Mutating an antibody Fv against a bacterial anti-sigma factor antagonist

How can a binder satisfy a surface that is partly polar and partly greasy? This site on a bacterial anti-sigma factor antagonist mixes strands, charged and aromatic side chains, and hydrophobic patches on a helix. An antibody must cover the nonpolar parts while replacing the hydrogen bonds that the polar parts make with water.

The target sequence: MDINRTHYNRCSVVWANGRIDTNTAPDLEKAFKEVINENKANIVFDMDEVNFISSRGIWVILETQKACKREDGDFVIAQANEDIKKSLDLAGVQHFVHMYDDLIEAVGSF

The starting Fv: VH: QVQLVQSGAEVKETGESLNISCKVSGNISSILWISWVRQMPGNGLEWMGRIQLLSSKTNYRPSFQGHVTISADKSTSTAYLQWRSLKASDTAMYYCARSDIESIGKSPDPGSLQIWGQGTMVTVSS VL: EIVMTQSPLTLPVTPGAPASISCRSSQSPVSRRRSALLDWYLQKPGQSPQLLIYLLAIRESGVPDRFSGSGSGTDFTLKISRVEAEDVGVYYCMQAVSGNDFGQGTRLEIK

Predicted structure:
């Protein structure tokens, strides 16, 4: 799993590819924590090349969203494919995390 | 508040060396890059190259490779643009600009130039 | 290297009128993240350049909503819905993906 970061004035974009499972979710969690530790509590998670997410990955998303909210920021998702959206919806993530089909819309929401 | 403060204007002669600076204040991220941008008199903007402040990893536009040296001192959060031997054609305004991006692949990608220094005017007389 | 071509190079505008600046790239500035990394910068007289628009259409902090960016493929546009005296300066497009190339600039003038 590759992870990449960009800091804009309004938010930070974190991109990852491949599978978010028990083996890779800790690396993703660390990356989100590093962004928040750099005083960047507005996060767009770009899931364009994510093809699988486990319960552990969903937990990382929800915990990161809570951390962003504690810092008066927000956490949103961009470009999740249909299978990922179904997994997130079944876990109720849509009740806490806004999801956008377009990266520009997600960045613009901040 | 993040700011980029550049060294003062320079008046030099052909063949002299020069080192101009760009000091970063405020939040320093692990993915912070400083780009150098040239503006020749009456002309547009030209990206010259960039340096990642904390790692000193550099990327140059090929046309500037070997003509200037880009360096950094992370202990002072300062980036430098250096000439060993100035030419009259080096007369220009030089800006530094900040981007925060982790590049993917081998391609030099400066990202968006979000914050700019005030510029350093360099005048080289023949 | 991507060649960025702006038009017009000089744009005289009556205060309060709309303005439109075109930028064309020799190839699409789309990143791995499938978004156009196309920026617009303004250099006001005697000032450093400033970022106006990034990611094709996102206004930087403090940029009025009368500025908007759009485009697709290799054709991009900056629009100003109502030009004000403070908008005078030179506008540059820039691709922010590979090499990072500026357009030649468009000077916006009040007539």
């Amino acid at each position: 799993m590759d992870i990449n970061r960009t800091h804009y004035n309004r938010c930070s974009v974190v991109w990852a590819n491949g599978r978010i499972d028990t083996n890779t979710a800790p690396d993703l969690e660390k990356a989100f924590k590093e962004v928040i530790n750099e005083n960047k509590a507005n996060i767009v998670f770009d899931m364009d090349e994510v093809n699988f997410i486990s319960s552990r990955g969903i937990w990382v998303i929800l915990e990161t969203q809570k951390a962003c909210k504690r810092e008066d920021g927000d956490f949103v998702i961009a470009q999740a494919n249909e299978d990922i959206k179904k997994s997130l919806d079944l876990a109720g993530v849509q009740h806490f995390v806004h999801m956008y089909d377009d990266l520009i819309e997600a960045v613009g929401s901040f | 508040q993040v700011q980029l403060v550049q060294s003062g204007a320079e008046v030099k002669e052909t063949g002299e060396s020069l080192n101009i600076s760009c000091k970063v204040s405020g939040n320093i991220s692990s993915i912070l890059w400083i780009s150098w941008v040239r503006q020749m008199p009456g002309n547009g903007l030209e990206w010259m190259g960039r340096i990642q402040l904390l790692s000193s990893k550099t990327n140059y536009r090929p046309s500037f490779q070997g003509h200037v040296t880009i360096s950094a001192d992370k202990s002072t959060s300062t980036a430098y643009l250096q000439w060993r031997s100035l030419k009259a054609s080096d007369t220009a305004m030089y800006y530094c600009a900040r981007s925060d991006i982790e590049s993917i692949g081998k391609s030099p990608d400066p990202g968006s130039l979000q914050i700019w220094g005030q510029g350093t005017m360099v005048t080289v007389s023949s | 290297e991507i060649v960025m071509t702006q038009s017009p190079l000089t744009l005289p505008v009556t205060p309060g009128a709309p303005a439109s600046i075109s930028c064309r790239s020799s190839q699409s500035p789309v990143s791995r993240r499938r978004s156009a990394l196309l920026d617009w910068y303004l250099q006001k007289p005697g000032q450093s350049p400033q970022l106006l628009i990034y990611l094709l259409a996102i206004r930087e902090s403090g940029v009025p909503d009368r500025f908007s960016g759009s485009g697709s493929g290799t054709d991009f546009t900056l629009k100003i819905s109502r030009v004000e005296a403070e908008d005078v300066g030179v506008y540059y497009c820039m691709q922010a993906v590979s090499g990072n190339d500026f357009g030649q600039g468009t000077r916006l003038e009040i007539k």

All structures and binding effects here come from computation, and none from measurement. Numbering runs sequentially along each chain, so it may differ from standard antibody schemes. Residues marked VH or VL belong to the binder. Each mutant is made from the running best and compared with it, beginning with the starting Fv.

1. Q: What does VH S29->G do in CDR-H1? A: It is predicted to be very damaging and is dropped. The serine only grazes target H7 and E38, and the glycine has no stable contact. Nearby, VH S30 loses its hydrogen bond to target R5, and VH I31 stops packing against target R5 and H7. VL L55 gains a contact with target L103. Glycine frees the backbone, so a looser loop may be the cause.

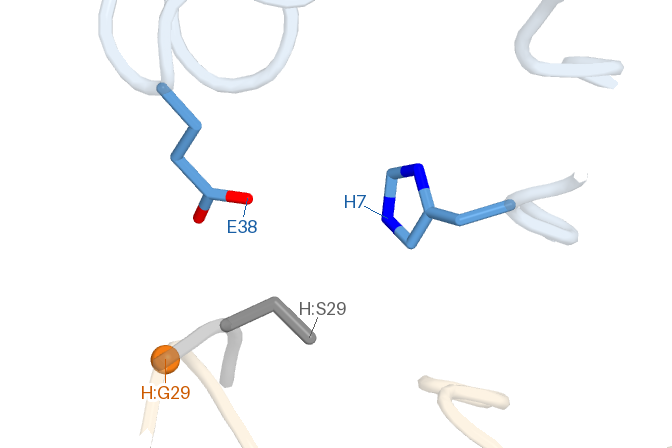
VH S29->G beside target H7 and E38, with the old side chain gray, the new one orange and target residues blue. The close-ups each come from a single predicted structure, whose polar contacts are dashed; the discussion ignores those that don't recur across predictions.

2. Q: How does VH D100->N/VL L55->F fare? A: The modelled interface deteriorates sharply, and neither mutation is kept. In CDR-H3, the asparagine preserves the backbone pairing with target H7 but trades packing for a further hydrogen bond. In CDR-L2, the phenylalanine extends the leucine's contacts with target Y8 and V107 to target L103 and I104. However, VH S30 loses hydrogen bonds to target R5 and E38, and VH E102 comes close to the like charge of target E38. These shifts may outweigh the added packing, though neither mutation can be blamed alone.

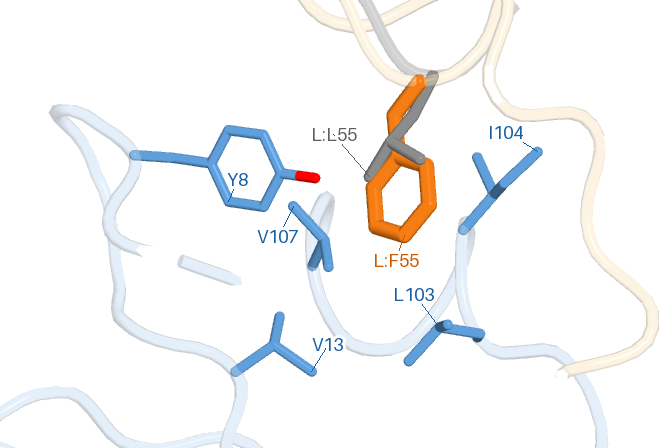
VL L55->F with target Y8, V13, L103, I104 and V107.

3. Q: What follows from VH E102->D/VH K106->A, both in CDR-H3? A: Predicted affinity rises greatly, and this becomes the running best. The aspartate keeps the glutamate's backbone pairing and salt bridge with target R5. The lysine has no lasting contact, while the alanine brushes target D2. VH S30 loses its hydrogen bond to target R5, so that bond appears dispensable. The contacts hardly explain so large a gain. A shorter acid may hold the salt bridge with less freedom to lose, but the credit belongs to the pair.

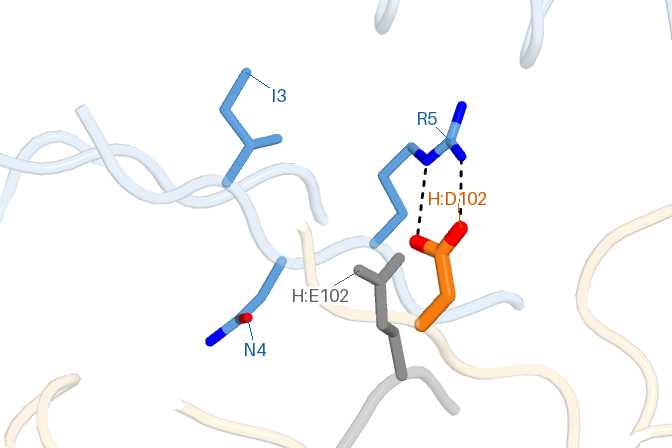
VH E102->D with target I3, N4 and R5.

4. Q: What happens with VH I104->K in CDR-H3? A: The mutant is far inferior by the score and is set aside. The isoleucine packs against target I3 and pairs with its backbone, as neighbouring strands do in a sheet. With lysine, the complex cannot be placed reliably. A branched hydrophobic residue suits strand pairing, and a flexible, charged one probably supports it less well.

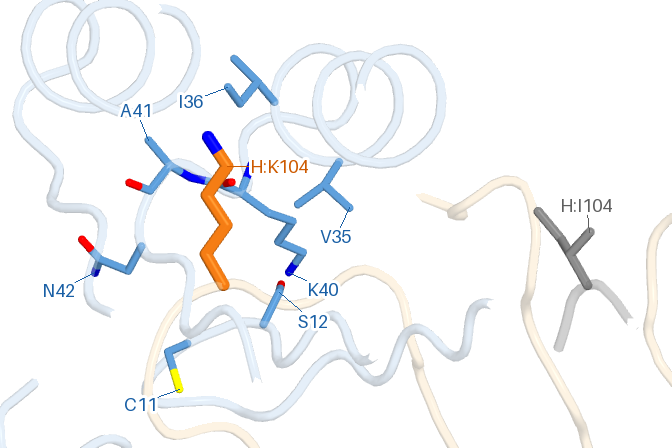
VH I104->K laid onto the earlier design's pose, with target residues including C11, V35, I36 and K40.

5. Q: What is the effect of VH I31->H/VL P29->V? A: The modelled interface improves, and both mutations enter the running best. In CDR-H1, the isoleucine's packing against target R5 and H7 gives way to a faint histidine contact with target E38. Neither residue at VL 29, in CDR-L1, touches the target steadily. VH I101 now packs against target N4 and T6, and VH A106 makes a backbone hydrogen bond to target D2, while VH S30 and VH S103 lose hydrogen bonds. The gain may come from CDR-H3 settling differently, and cannot be assigned to either mutation.

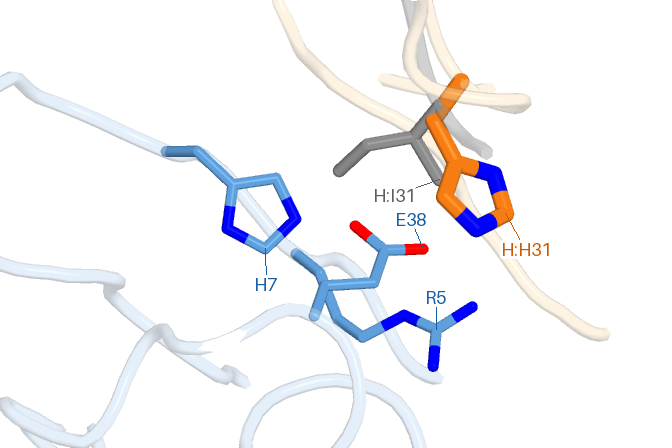
VH I31->H with target R5, H7 and E38.

6. Q: How does VH I104->K/VL S35->L compare? A: Predicted affinity falls steeply, so the running best stands. Beforehand, the isoleucine pairs with target I3 and the CDR-L1 serine rests against target L103. The mutant has no trustworthy pose from which to read new contacts. The lysine alone had this effect in mutant 4, so little can be learned here about the leucine.

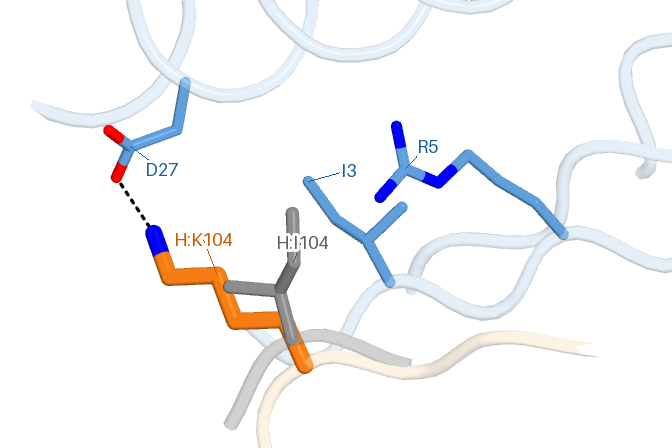
VH I104->K with target I3, R5 and D27.

7. Q: What comes of VH P110->G/VL S35->L? A: The pair is predicted to be strongly damaging and is discarded. Neither proline nor glycine at this CDR-H3 position makes a steady contact. The leucine packs against target L103 just as the serine does, and VH S103 gains packing against target N4. The contacts leave the loss unexplained. Removing proline could loosen the loop, or leucine could be too bulky for its place.

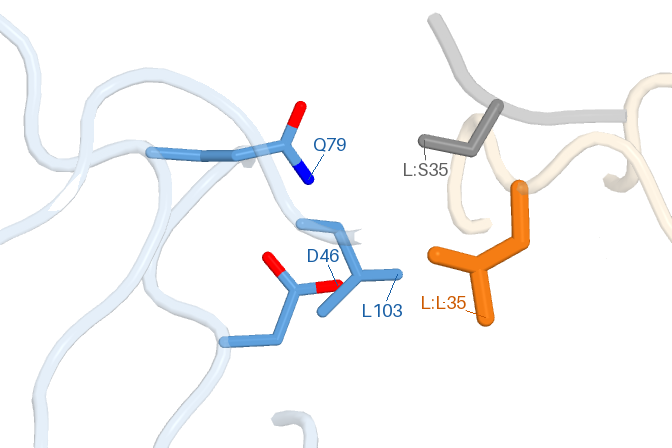
VL S35->L with target D46, Q79 and L103, the old binder laid onto the new pose.

8. Q: What does VH S103->N/VH I104->K bring? A: It is much inferior by the score and is not carried forward. The serine lightly touches target I3 and N4, and the asparagine grazes only N4. The lysine gives up the pairing with target I3 and forms a salt bridge with target E34, which also puts it near the positive target R5. VH I101 and VH A106 lose their recently gained contacts. All three mutants with this lysine fare badly, suggesting that a new salt bridge is a poor exchange for the strand pairing.

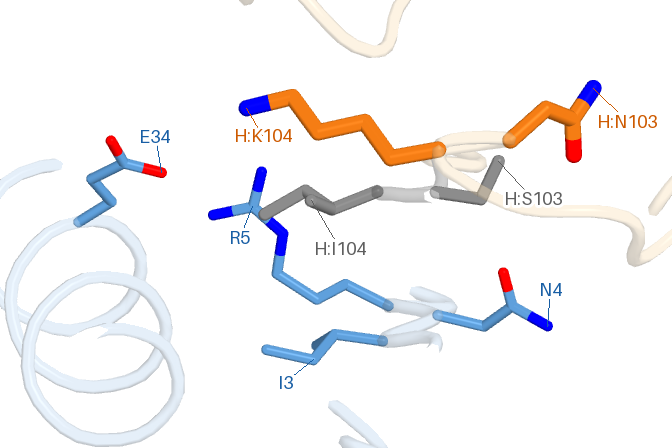
VH S103->N/VH I104->K with target I3, N4, R5 and E34.

9. Q: What does VL S35->L do by itself? A: The modelled interface deteriorates severely, and the serine stays. Both side chains pack against target L103, and no other contact changes, so the contacts offer no explanation. Leucine may crowd the site or disturb the shape of CDR-L1. This mutation is damaging enough in the model that mutant 7 tells us little about VH P110.

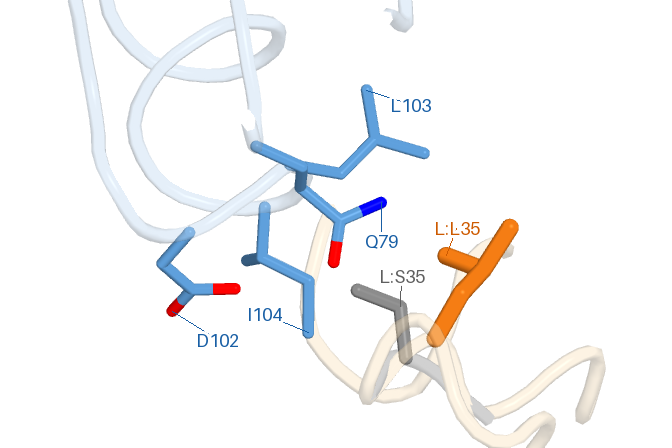
VL S35->L with target Q79, D102, L103 and I104.

10. Q: Where does VH A106->I/VL L55->F lead? A: It is predicted to be tolerated, with essentially no change, and the running best is retained. The isoleucine replaces the alanine's backbone hydrogen bond to target D2 with packing against target D2 and W15. The phenylalanine keeps target Y8 and V107 and adds target V13 and L103. VH D109 and VL R33 gain hydrogen bonds, while VH I101 leaves target N4. Both positions seem to have room for more bulk, although opposing effects could cancel. This casts some suspicion on VH D100->N in mutant 2.

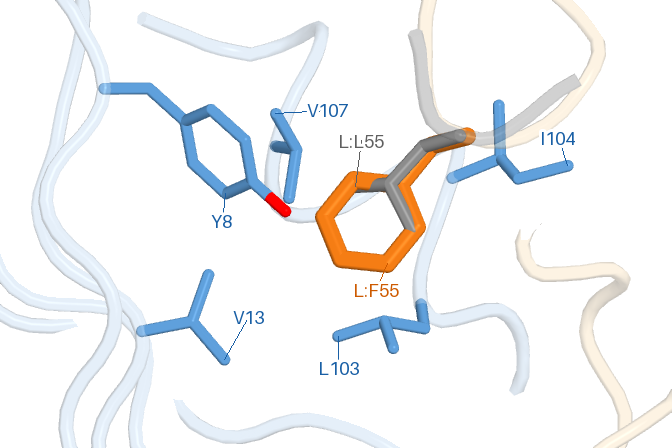
VL L55->F with target Y8, V13, L103, I104 and V107.

11. Q: What about VH I101->F in CDR-H3? A: It is predicted to be advantageous and joins the running best. The isoleucine packs against target N4 and T6, whereas the ring only skims target R5 and T6. Around it, VH S103 gains packing against target N4, VH A106 against target W15, and VH D109 a backbone hydrogen bond to target T6. VH I104 loses its packing against target I3, and VH A106 its hydrogen bond to target D2. The ring probably helps indirectly, by changing how the loop lies along the strand.

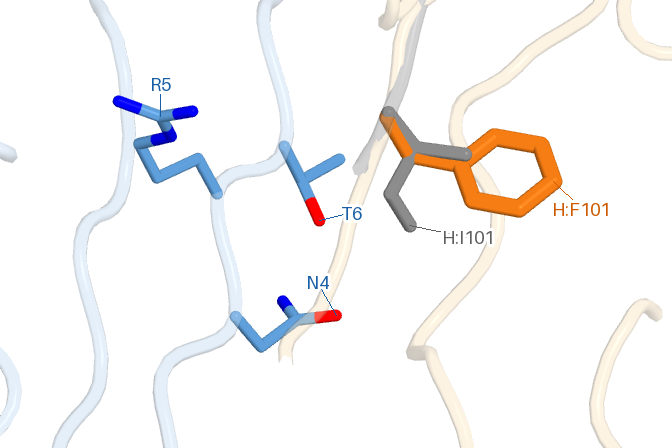
VH I101->F with target N4, R5 and T6.

12. Q: How does VH S112->Y/VL L55->V turn out? A: Predicted affinity falls a long way, and both mutations are dropped. The CDR-H3 tyrosine packs against target Y8, which the serine scarcely reaches. The valine keeps target Y8 but loses target V107, a contact that leucine and phenylalanine both make. VH A106 also leaves target D2 and W15, and VH D109 loses its hydrogen bond to target N4. Valine may be too short, or tyrosine may displace CDR-H3.

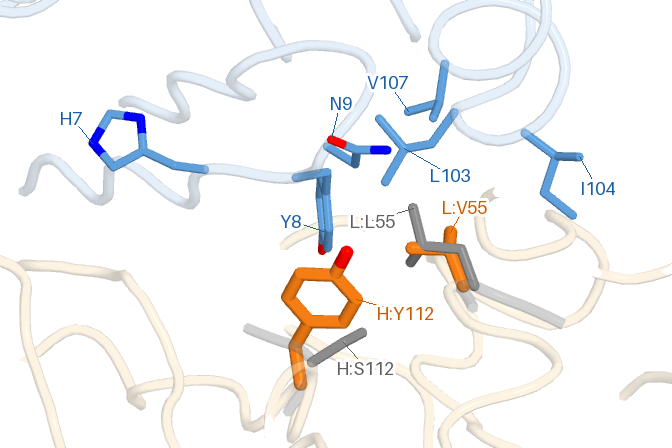
VH S112->Y/VL L55->V with target residues including H7, Y8, N9 and V107.

13. Q: What results from VH D100->P/VL R33->L? A: This pair is predicted to be highly damaging and is not kept. The aspartate pairs with the backbone of target H7. The CDR-L1 arginine packs against target W15 and makes a backbone hydrogen bond to target Q79. The mutant's placement is too uncertain to describe. Proline has no backbone NH to donate, and leucine cannot form arginine's cation–π interaction with tryptophan, so either could be responsible.

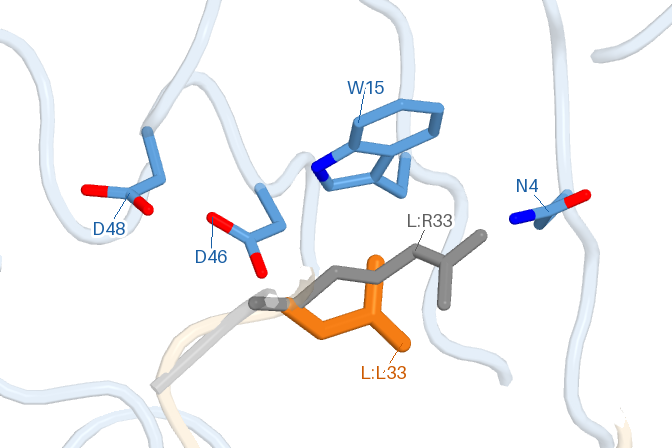
VL R33->L with target N4, W15, D46 and D48.

14. Q: How does VH F101->V/VH D102->Y perform? A: It is inferior by the score, and the running best holds. The valine packs against target T6 more fully than the phenylalanine does. The tyrosine keeps the backbone pairing and packing with target R5 but cannot form the salt bridge. VH A106 and VH D109 again lose contacts with target D2, W15 and N4. The missing charge is a plausible cause, as is loss of the ring that helped in mutant 11.

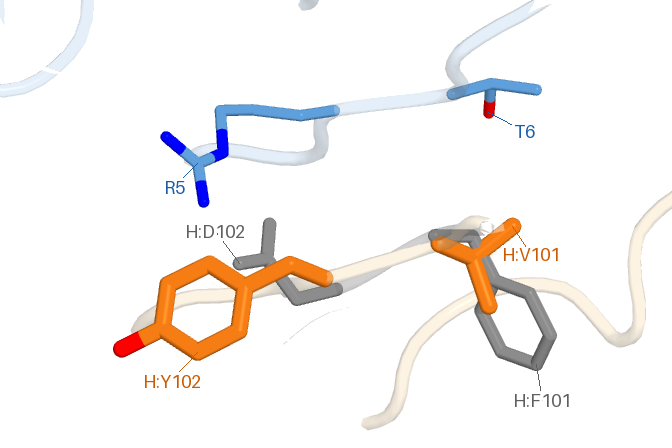
VH F101->V/VH D102->Y with target R5 and T6.

15. Q: What does VH G105->L/VL R32->A change? A: The modelled interface deteriorates markedly, and the pair is discarded. The CDR-H3 glycine barely reaches target D2. The leucine packs against target D2 and W15, but VH A106 loses those same contacts. In CDR-L1, alanine gives up the arginine's packing against target W15 and merely brushes target E49. The leucine seems only to take over its neighbour's role, leaving the arginine's contribution unreplaced, although the loop may also need glycine's flexibility.

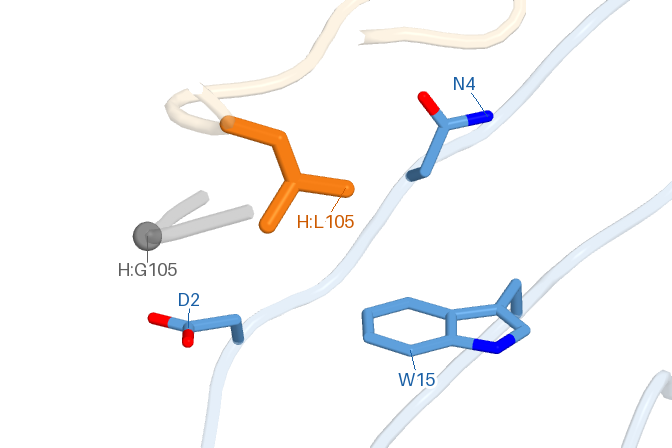
VH G105->L with target D2, N4 and W15, the old binder laid onto the new pose.

16. Q: What is the outcome of VL R33->Y? A: Predicted affinity falls heavily, and the arginine stays. The tyrosine retains the contacts with target W15 and Q79, adds packing against target V13 and L103, and hydrogen bonds to target N4. In CDR-H3, VH A106 loses target W15 and VH D109 its hydrogen bond to target T6, while VH I104 and VH A106 recover contacts with target I3 and D2. The richer local contacts do not account for the result. Positive charge may matter near the acidic target D46 and D48, and leucine in mutant 13 lacks it too.

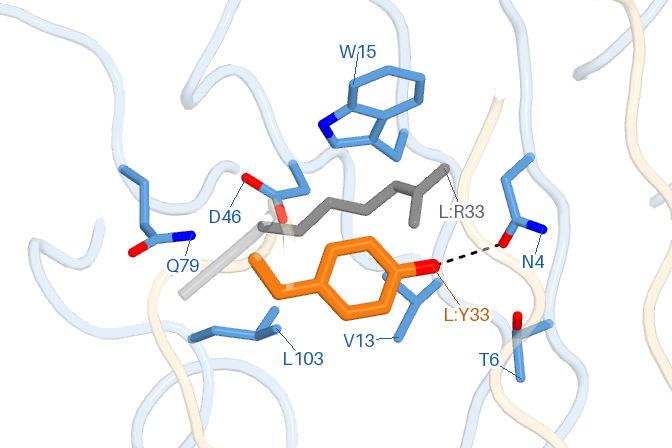
VL R33->Y with target N4, T6, V13, W15, D46, Q79 and L103.

The overall best is mutant 11, which carries VH I31->H/VH I101->F/VH E102->D/VH K106->A/VL P29->V. It is far superior to the start by the score, and its interface is predicted with confidence. In this model, VH H31 packs against target H7 and hydrogen bonds to target E38.

Its sequence: VH: QVQLVQSGAEVKETGESLNISCKVSGNISSHLWISWVRQMPGNGLEWMGRIQLLSSKTNYRPSFQGHVTISADKSTSTAYLQWRSLKASDTAMYYCARSDFDSIGASPDPGSLQIWGQGTMVTVSS VL: EIVMTQSPLTLPVTPGAPASISCRSSQSVVSRRRSALLDWYLQKPGQSPQLLIYLLAIRESGVPDRFSGSGSGTDFTLKISRVEAEDVGVYYCMQAVSGNDFGQGTRLEIK

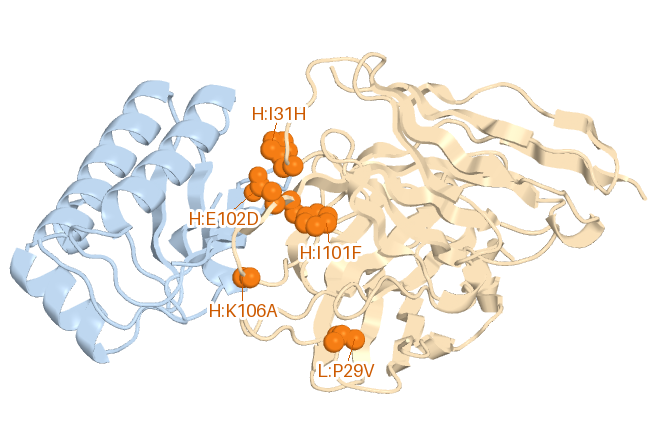
The whole final complex, with the target pale blue, the binder pale orange and the side chains that differ from the start as orange spheres.

What, then, does this target want? The predictions favor a CDR-H3 that lies along the target's first strand, with VH D100, D102 and I104 pairing with the backbones of target H7, R5 and I3, supported by hydrogen bonds from VH D109 and Q114. The favored loop has an aromatic ring at VH 101, a short acid at VH 102, isoleucine at VH 104 and a nonpolar residue at VH 106, though the choices at 102 and 106 are never tested alone.

On the light chain, the predictions favor arginines at VL 32 and 33 against target W15, with VL R34 forming a salt bridge to target D48. Hydrophobic VL L55, L56 and I58 cover target I104 and V107, and VL Y54 and L55 meet target Y8. Leucine or phenylalanine appears to suit VL 55.

The clearest mutations to avoid are lysine at VH 104, glycine at VH 29, leucine at VL 35 and tyrosine at VL 33, each predicted to be very damaging on its own. Replacing VH D100 or VL R32, or shortening VL 55, also looks risky, on evidence from paired mutations only. Added bulk and extra contacts often bring no predicted gain here, so the safer course is to preserve the strand pairing and the charged residues around it.